User: The target is a BTB domain-containing protein from Caerostris, possibly just one domain: MKEDIWRRRGNCWTIGERFELDRQMGLLTDVVFVVGKDGSTSNFKAHKVILASGSPVFEKMFCGTPRDDTNLFRIPDVTSMGFKSVLDSLYDQEVSLSDLKNAFETYVAANKYEVARLMMQAELYVSREVTRDTALKILVIAAKLKMRNVIKRCTSVIEDNADYILASDNFITMPWKIVKRIMKMKLKASQMQVLYAAARWRNINGTC

The starting binder is a nanobody, numbered sequentially along its chain: EVQLVESGGGLVQAGGSLRLSCVASGINVRTRAMAWYRQPPGNERDWVATILGKRIAYADSVKGRFTVSRDNAKNTLYLQMNSLEPEDTATYYCWDYNSKIWGQGTLVTVSS

The two are predicted to dock like this:
């Protein structure tokens, strides 16, 4: 029992794998995060040196603090799942994105902590989920989050499927800012189809 | 919350084989660092093996004879024990490093 950690040395584990085991054991961890939105929180233990080496945000958080700094941080602006993905990425663990919600939550957390590899992974996942049926809804979120590669993918799909998308029920539910963006695209539709779609949107959403 | 349930123990002759199972709930075995331990009668719990991702570490006394695996779909951890010796007689426990939860154990008796 007492020598479990030392026995790992004979098994050709990488340094990253050893630190991940230590993280799960709570061994030599020196920081705790209380993470979650809307009162639902989870606690995460970690090693400051690992986090700081992979994130300039964590570096500033830990290295700019006086010697009597807190080892407990409350993180109310990202989800527990998104934060877990950031930690897993910084410990060189595989991050599995299971759906769009998790991918967007992961992007938000990765962006906050400037973990570029994880941001790109989340963008790639969302981009693969863009279809002519999902492009509008994804574009709304991607524009808010400034997910450049996802916006580019959504734009391509909307341009190539303009006749289908402009006629869809989803189109009339779009906010004006998104409609305005769509109207500036190189749409594969006639000018009359575009004008009719704009009129249809204004008829449903207009206040005049 | 977290619950680990071991099974598959029993009586076996020296040189024989057994496969132990640990069914988990409240955790995901795919991502957890987990271990097998054993407690011989009247002795302390001894480490048998640890699994994390695709990495497995074994105690020297079982290396080459015991194999850890998992089935992510069944959320189950396995211990395949071959070439069993009387010294392998123990109650075998499953362990999750993160939650620090033990299973109830399953008794393995190896007769000479």
């Amino acid at each position: 029992m007492k020598e479990d950690i030392w026995r790992r040395r004979g098994n050709c584990w990488t340094i990253g794998e050893r630190f991940e085991l230590d993280r799960q054991m709570g061994l030599l961890t020196d920081v705790v995060f209380v993470v979650g939105k809307d009162g639902s929180t989870s606690n995460f233990k970690a090693h400051k040196v690992i986090l700081a080496s992979g994130s300039p945000v964590f570096e500033k958080m830990f290295c700019g603090t006086p010697r009597d700094d807190t080892n407990l941080f409350r993180i109310p602006d990202v989800t527990s799942m998104g934060f877990k993905s950031v930690l897993d990425s910084l410990y060189d663990q595989e991050v599995s994105l299971s759906d769009l919600k998790n991918a967007f939550e992961t992007y938000v957390a990765a962006n906050k902590y400037e973990v570029a590899r994880l941001m790109m992974q989340a963008e790639l996942y969302v981009s693969r989920e863009v279809t002519r049926d999902t492009a509008l809804k994804i574009l709304v979120i991607a524009a808010k989050l400034k997910m450049r590669n996802v916006i580019k993918r959504c734009t391509s799909v909307i341009e190539d499927n303009a006749d289908y998308i402009l006629a869809s029920d989803n189109f009339i539910t779009m906010p004006w800012k998104i409609v305005k963006r769509i109207m500036k695209m190189k749409l594969k539709a006639s000018q009359m189809q575009v004008l009719y779609a704009a009129a249809r949107w204004r008829n449903i959403n207009g206040t005049c | 919350e977290v619950q680990l349930v071991e099974s598959g123990g029993g009586l076996v002759q020296a040189g024989g084989s057994l496969r132990l199972s640990c069914v988990a709930s409240g955790i995901n075995v795919r991502t957890r660092a987990m271990a097998w331990y054993r407690q011989p009668p009247g002795n302390e719990r001894d480490w048998v093996a640890t699994i994390l991702g695709k990495r497995i570490a074994y105690a020297d006394s079982v290396k080459g004879r015991f194999t850890v695996s998992r089935d992510n779909a069944k959320n189950t951890l396995y211990l395949q024990m071959n070439s069993l010796e009387p010294e392998d007689t123990a109650t075998y426990y499953c362990w999750d490093y993160n939650s620090k939860i033990w299973g109830q154990g399953t008794l393995v008796t190896v007769s000479s």

Where does it sit?

Advisor: Its CDR loops lie against the target's Trp13 and a helical stretch bearing Glu17, Glu20, Leu21, Gln24 and Met25. All structures and binding outcomes here are computed predictions, not measurements.

User: The first candidate combines R30L and R32S in CDR1 with A57Y in CDR2. The arginines graze the target's Ser96 and Gln24, respectively, and Ala57 rests on its Trp13. What happens?

Advisor: It underperforms badly in silico, with no reliable pose. Tyrosine might crowd Trp13, but the three effects cannot be separated.

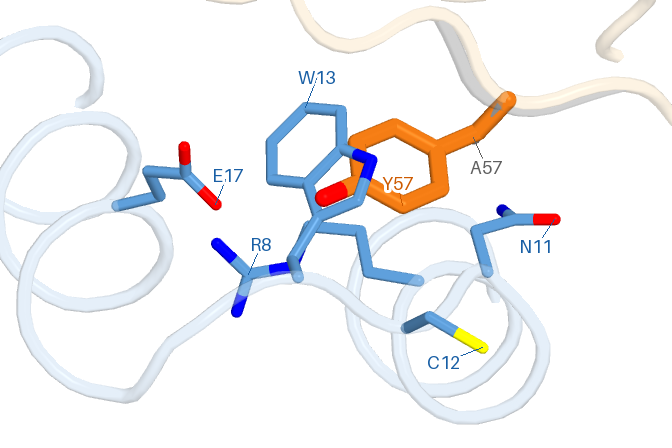
A57Y overlaid on the earlier pose near Arg8 and Trp13, with the old side chain gray, the new orange and target residues blue. Each close-up shows one of several predicted models, with close polar atoms joined by dashes; the description keeps to bonds found in a majority of the models.

User: What about R30G, A33V and N98D? Arg30 grazes the target's Ser96, and CDR3's Asn98 its Gln24. CDR1's Ala33 packs against Gln24 and hydrogen-bonds to it through the backbone.

Advisor: This is a poorer predicted binder. Its placement is uncertain, leaving no contacts to interpret.

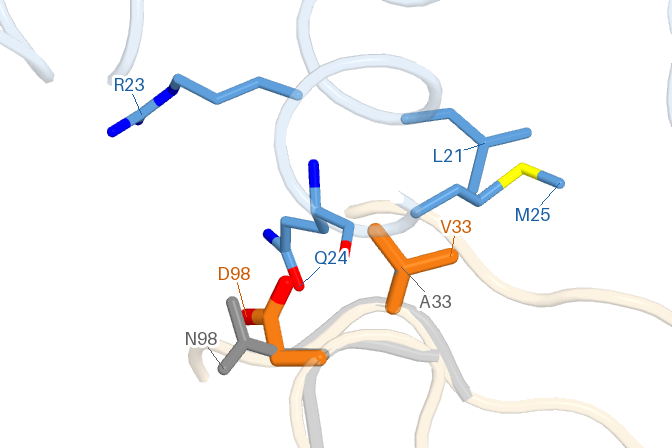
A33V and N98D overlaid on the earlier pose near Leu21 and Gln24.

User: And R55V, Y97W and N98S? CDR2's Arg55 salt-bridges the target's Glu17, packs on Trp13 and hydrogen-bonds to Cys12's backbone. CDR3's Tyr97 covers target Leu21 and Met25, while Asn98 brushes Gln24.

Advisor: The modelled interaction gets weaker. Ser98 gains hydrogen bonds to Gln24, but Trp97 trades Leu21 for Gln24, and Val55 keeps only packing. The lost polar bonds at 55 may outweigh the gains.

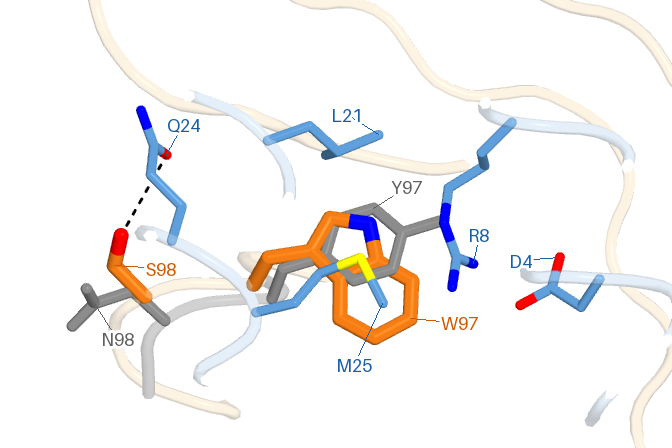
Y97W and N98S near the target's Leu21, Gln24 and Met25.

User: How about R32N, T50W and R55Y? Arg32 skims the target's Gln24, CDR2's Thr50 skims its Trp13 and Leu21, and Arg55 pairs with its Glu17.

Advisor: It is predicted to bind far worse and finds no convincing pose. Added bulk or lost charge could be responsible.

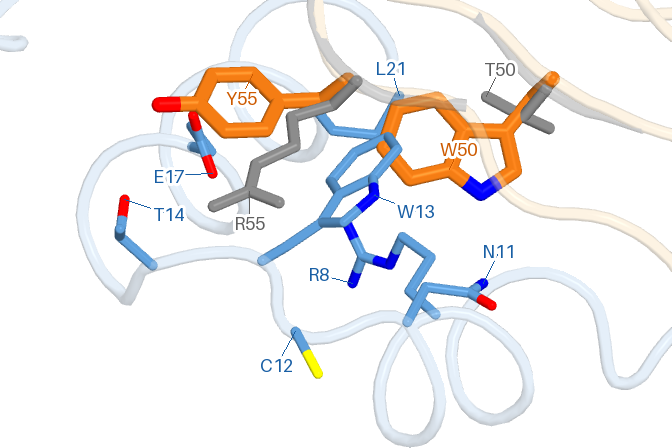
R55Y and T50W overlaid on the earlier pose near Trp13, Glu17 and Leu21.

User: What does N98L do alone, given Asn98's faint contact with the target's Gln24?

Advisor: Predicted binding is about the same. Leu98 packs against Gln24, but a greasy contact with this polar residue apparently adds little.

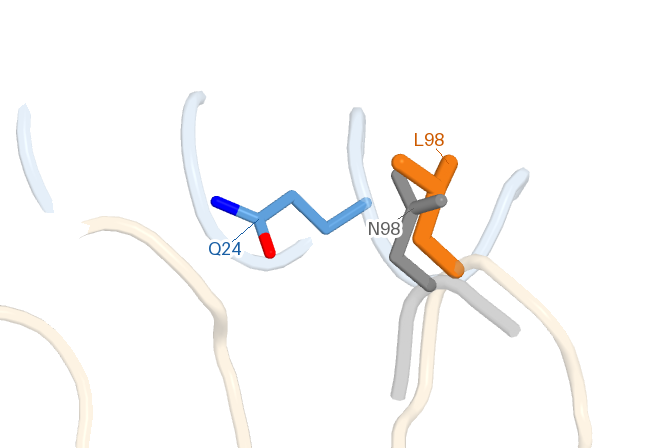
N98L beside the target's Gln24.

User: Next come A33T, T50Y and Y58S. Ala33 sits against the target's Gln24, Thr50 brushes its Trp13 and Leu21, and CDR2's Tyr58 has no lasting contact.

Advisor: The modelled interaction gets much weaker, with no dependable pose. Larger side chains at 33 and 50 may not fit, though neither is isolated here.

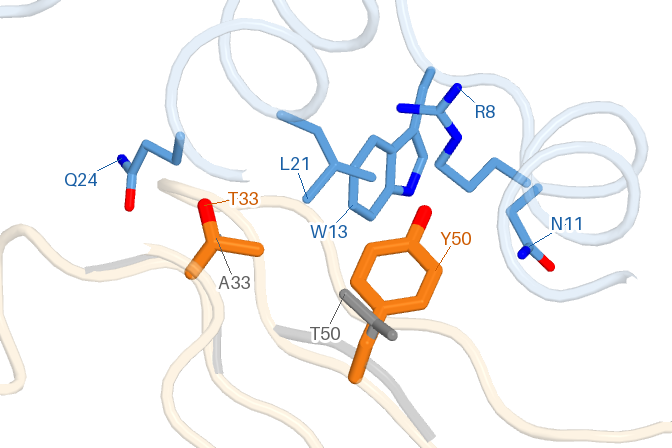
T50Y and A33T overlaid on the earlier pose near Trp13, Leu21 and Gln24.

User: And L52I? CDR2's Leu52 nestles among the target's Trp13, Glu20 and Leu21.

Advisor: It underperforms in silico, and the pose becomes uncertain. Isoleucine is similarly hydrophobic but branches nearer the backbone, so shape probably matters here.

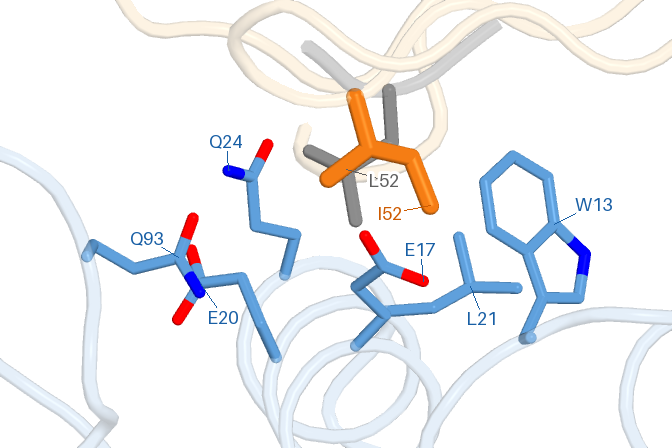
L52I near the target's Trp13, Glu20 and Leu21.

User: What of Y58Q, where the tyrosine makes no consistent target contact?

Advisor: The prediction hardly moves. Gln58 makes none either, which likely explains the tolerance.

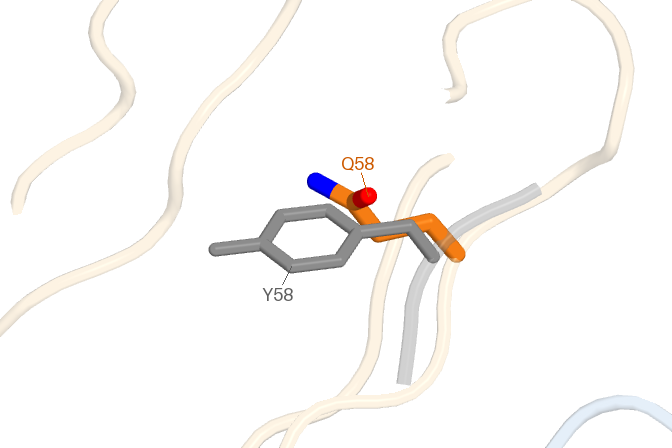
Y58Q, with no target residue close enough to draw.

User: How does R55K fare? Arg55 engages the target's Cys12, Trp13 and Glu17.

Advisor: It performs about equally in silico. Lys55 preserves the Glu17 salt bridge and the bond to Cys12's backbone, so either positive side chain seems to serve.

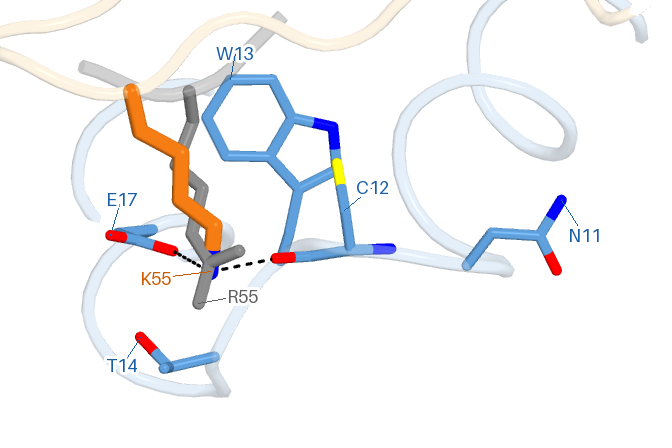
R55K beside the target's Cys12, Trp13 and Glu17.

User: Consider T31S, T50I and R55F. The backbone of CDR1's Thr31 hydrogen-bonds to the target's Gln24, Thr50 grazes its Trp13 and Leu21, and Arg55 pairs with its Glu17.

Advisor: That makes a far poorer predicted binder, without a trustworthy pose. Phenylalanine cannot form the salt bridge, though the other substitutions may contribute.

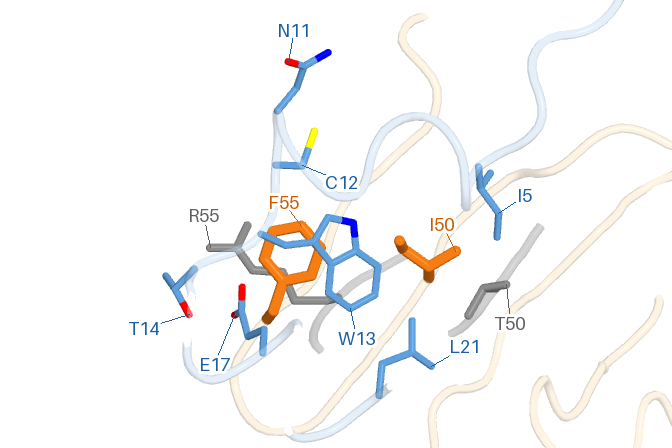
R55F and T50I near the target's Trp13, Glu17 and Leu21.

User: And R30K, where Arg30 only just reaches the target's Ser96?

Advisor: The modelled interaction is essentially unchanged. Lys30 keeps the charge and the same marginal contact.

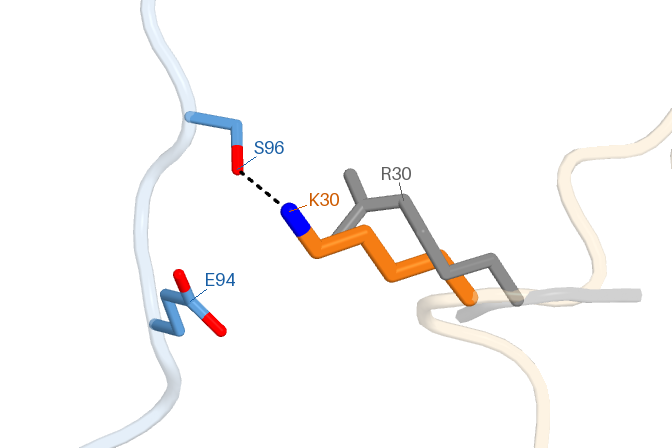
R30K near the target's Glu94 and Ser96.

User: What about A33V by itself? Ala33 both packs against and hydrogen-bonds to the target's Gln24.

Advisor: It is predicted to bind much worse, with no settled pose. Valine's extra methyl groups probably keep the backbone from approaching Gln24. The starting design remains the running best.

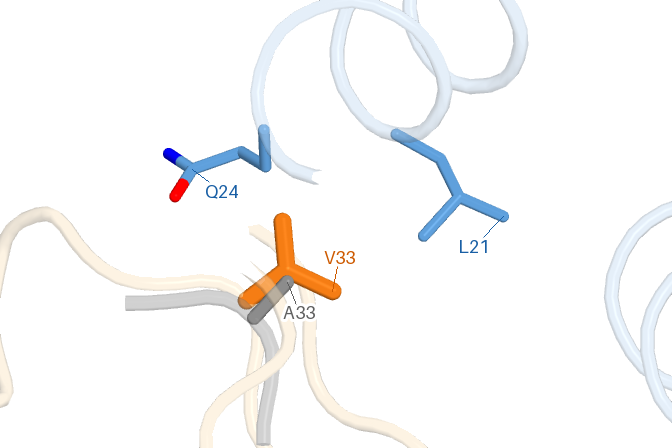
A33V beside the target's Leu21 and Gln24.

User: Now take G53R, Y58R and N98Y. Gly53 and Tyr58, both in CDR2, have no stable contacts, and Asn98 brushes the target's Gln24.

Advisor: This candidate outperforms the start in silico and becomes the running best. Arg53 salt-bridges the target's Asp88, packs on Gln93 and hydrogen-bonds to Glu94's backbone, despite the like-charged Lys84 nearby. Tyr98 packs on target Gln24 and bonds to Asn43's backbone, while Arg58 makes no lasting contact. The wider footprint plausibly helps, but no single substitution can take the credit.

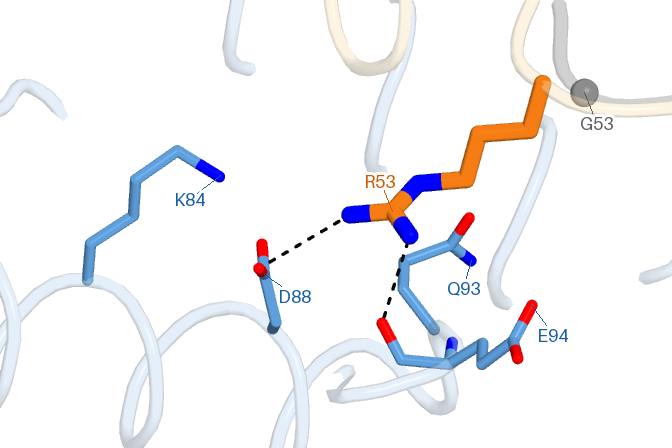
G53R among the target's Lys84, Asp88, Gln93 and Glu94.

User: On that design, what does A57E do? Ala57 now touches the target's Arg9 and Trp13.

Advisor: The modelled interaction gets stronger, so this is carried forward. Glu57 hydrogen-bonds to Trp13 and packs against it and the target's Ile5 and Arg8. Its reach and hydrogen bond likely help, and negative charge may suit this arginine-rich patch. The binder's Trp47 and Thr50 also gain packing on target Glu3 and Ile5, though two hydrogen bonds to Arg8 disappear.

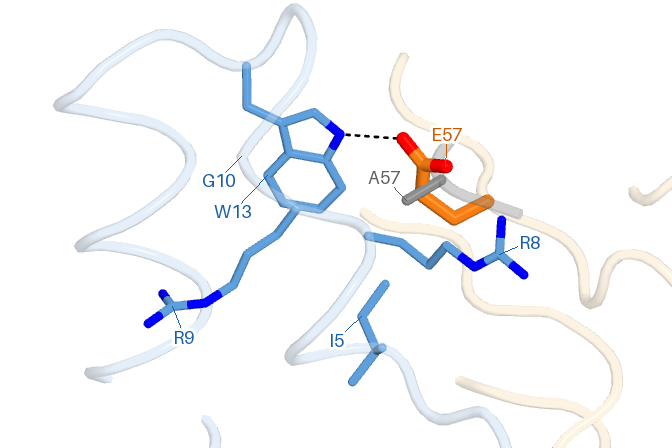
A57E near the target's Ile5, Arg8 and Trp13.

User: And T31S, A33E and Y97R? Thr31 now hydrogen-bonds to the target's Gln24 and Lys84, Ala33 adjoins its Gln24, and Tyr97 lies on its Ile5 and Met25.

Advisor: It heavily underperforms the running best in silico and has no credible pose. Crowding at 33 or a charge against the hydrophobic patch at 97 could each explain that.

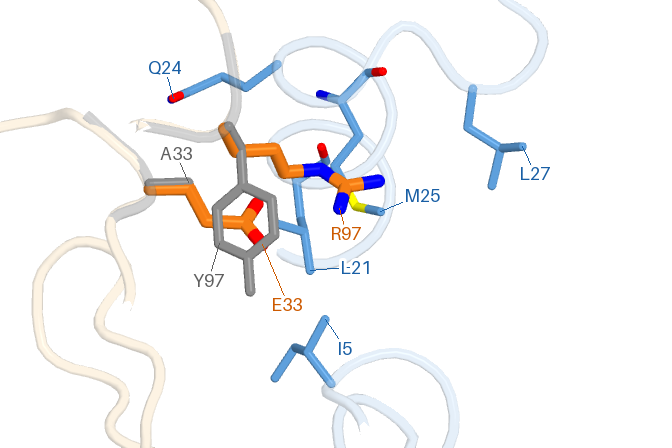
Y97R and A33E overlaid on the earlier pose near Ile5, Gln24 and Met25.

User: What about Y98Q? Tyr98 packs on the target's Gln24 and Lys45 and hydrogen-bonds to the backbone at Asn43 and Lys45.

Advisor: It is a better predicted binder and takes over as the running best. Gln98 keeps only the Gln24 packing, and the binder's Ala33 loses its own packing there, so the contacts do not explain the gain.

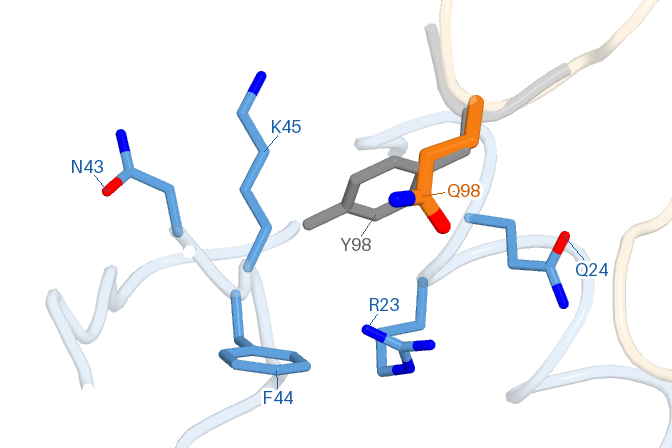
Y98Q near the target's Gln24, Asn43 and Lys45.

User: How does R53K compare? Arg53 engages the target's Asp88, Gln93 and Glu94, close to its Lys84.

Advisor: The modelled interaction gets far weaker. Lys53 manages only a hydrogen bond to Gln93. Charge alone seems insufficient: arginine's longer, forked side chain can probably reach Asp88 and Glu94's backbone together.

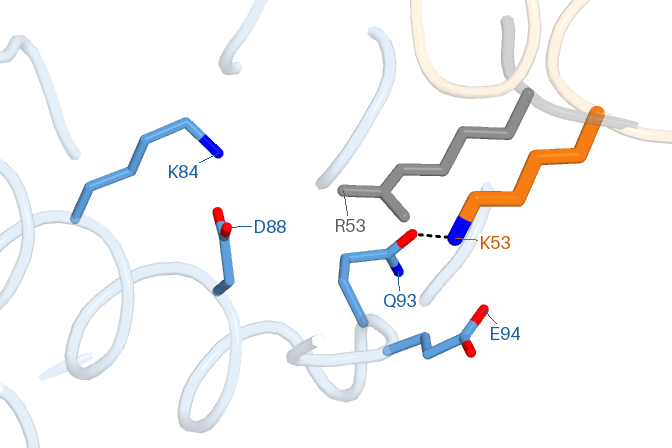
R53K near the target's Asp88, Gln93 and Glu94.

User: And Y97T, with Tyr97 spanning the target's Ile5, Leu21 and Met25?

Advisor: It is predicted to bind worse. Thr97 reaches only Met25, and the binder also loses contacts with target Glu3 and Ile5. Threonine is probably too small to cover this hydrophobic patch.

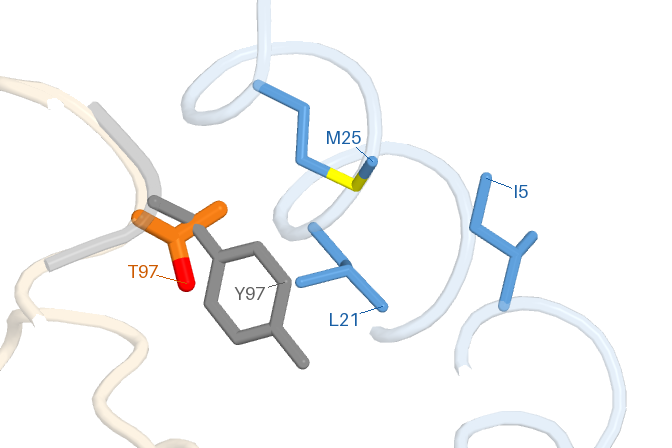
Y97T near the target's Ile5, Leu21 and Met25.

User: Which design comes out best overall?

Advisor: The one carrying G53R, A57E, Y58R and N98Q, a far better predicted binder than the start, with a confidently modelled interface: EVQLVESGGGLVQAGGSLRLSCVASGINVRTRAMAWYRQPPGNERDWVATILRKRIERADSVKGRFTVSRDNAKNTLYLQMNSLEPEDTATYYCWDYQSKIWGQGTLVTVSS

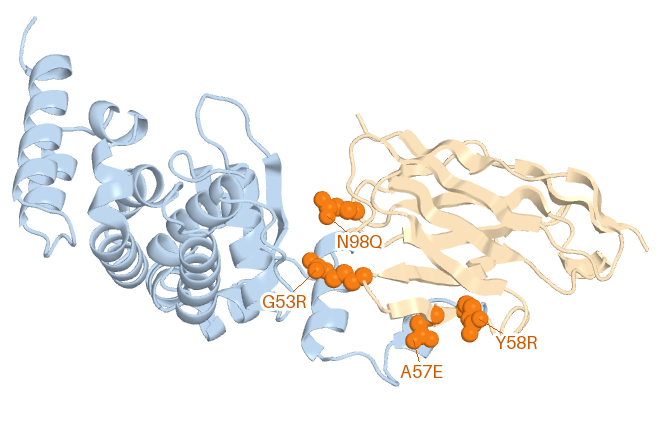
The final complex, target pale blue and binder pale orange, with side chains that differ from the start as orange spheres.

User: So what does this target want from a binder?

Advisor: The predictions favor small alanine at 33, with the CDR1 backbone bonded to the target's Gln24. They favor leucine at 52 against target Trp13, Glu20 and Leu21, and tyrosine at 97 across Ile5, Leu21 and Met25. Position 53 prefers arginine for target Asp88, whereas 55 accepts arginine or lysine for Glu17. Glutamate suits 57, beside target Arg8 and Trp13, and glutamine does better than tyrosine at 98. Positions 30 and 58 tolerate the single substitutions tried, and the binder's framework adds salt bridges to target Lys2 and Arg8.

The predictions disfavor valine at 33, isoleucine at 52, lysine at 53 and threonine at 97. Bulkier residues at 50 and uncharged ones at 55 also look risky, though they appear only alongside other substitutions.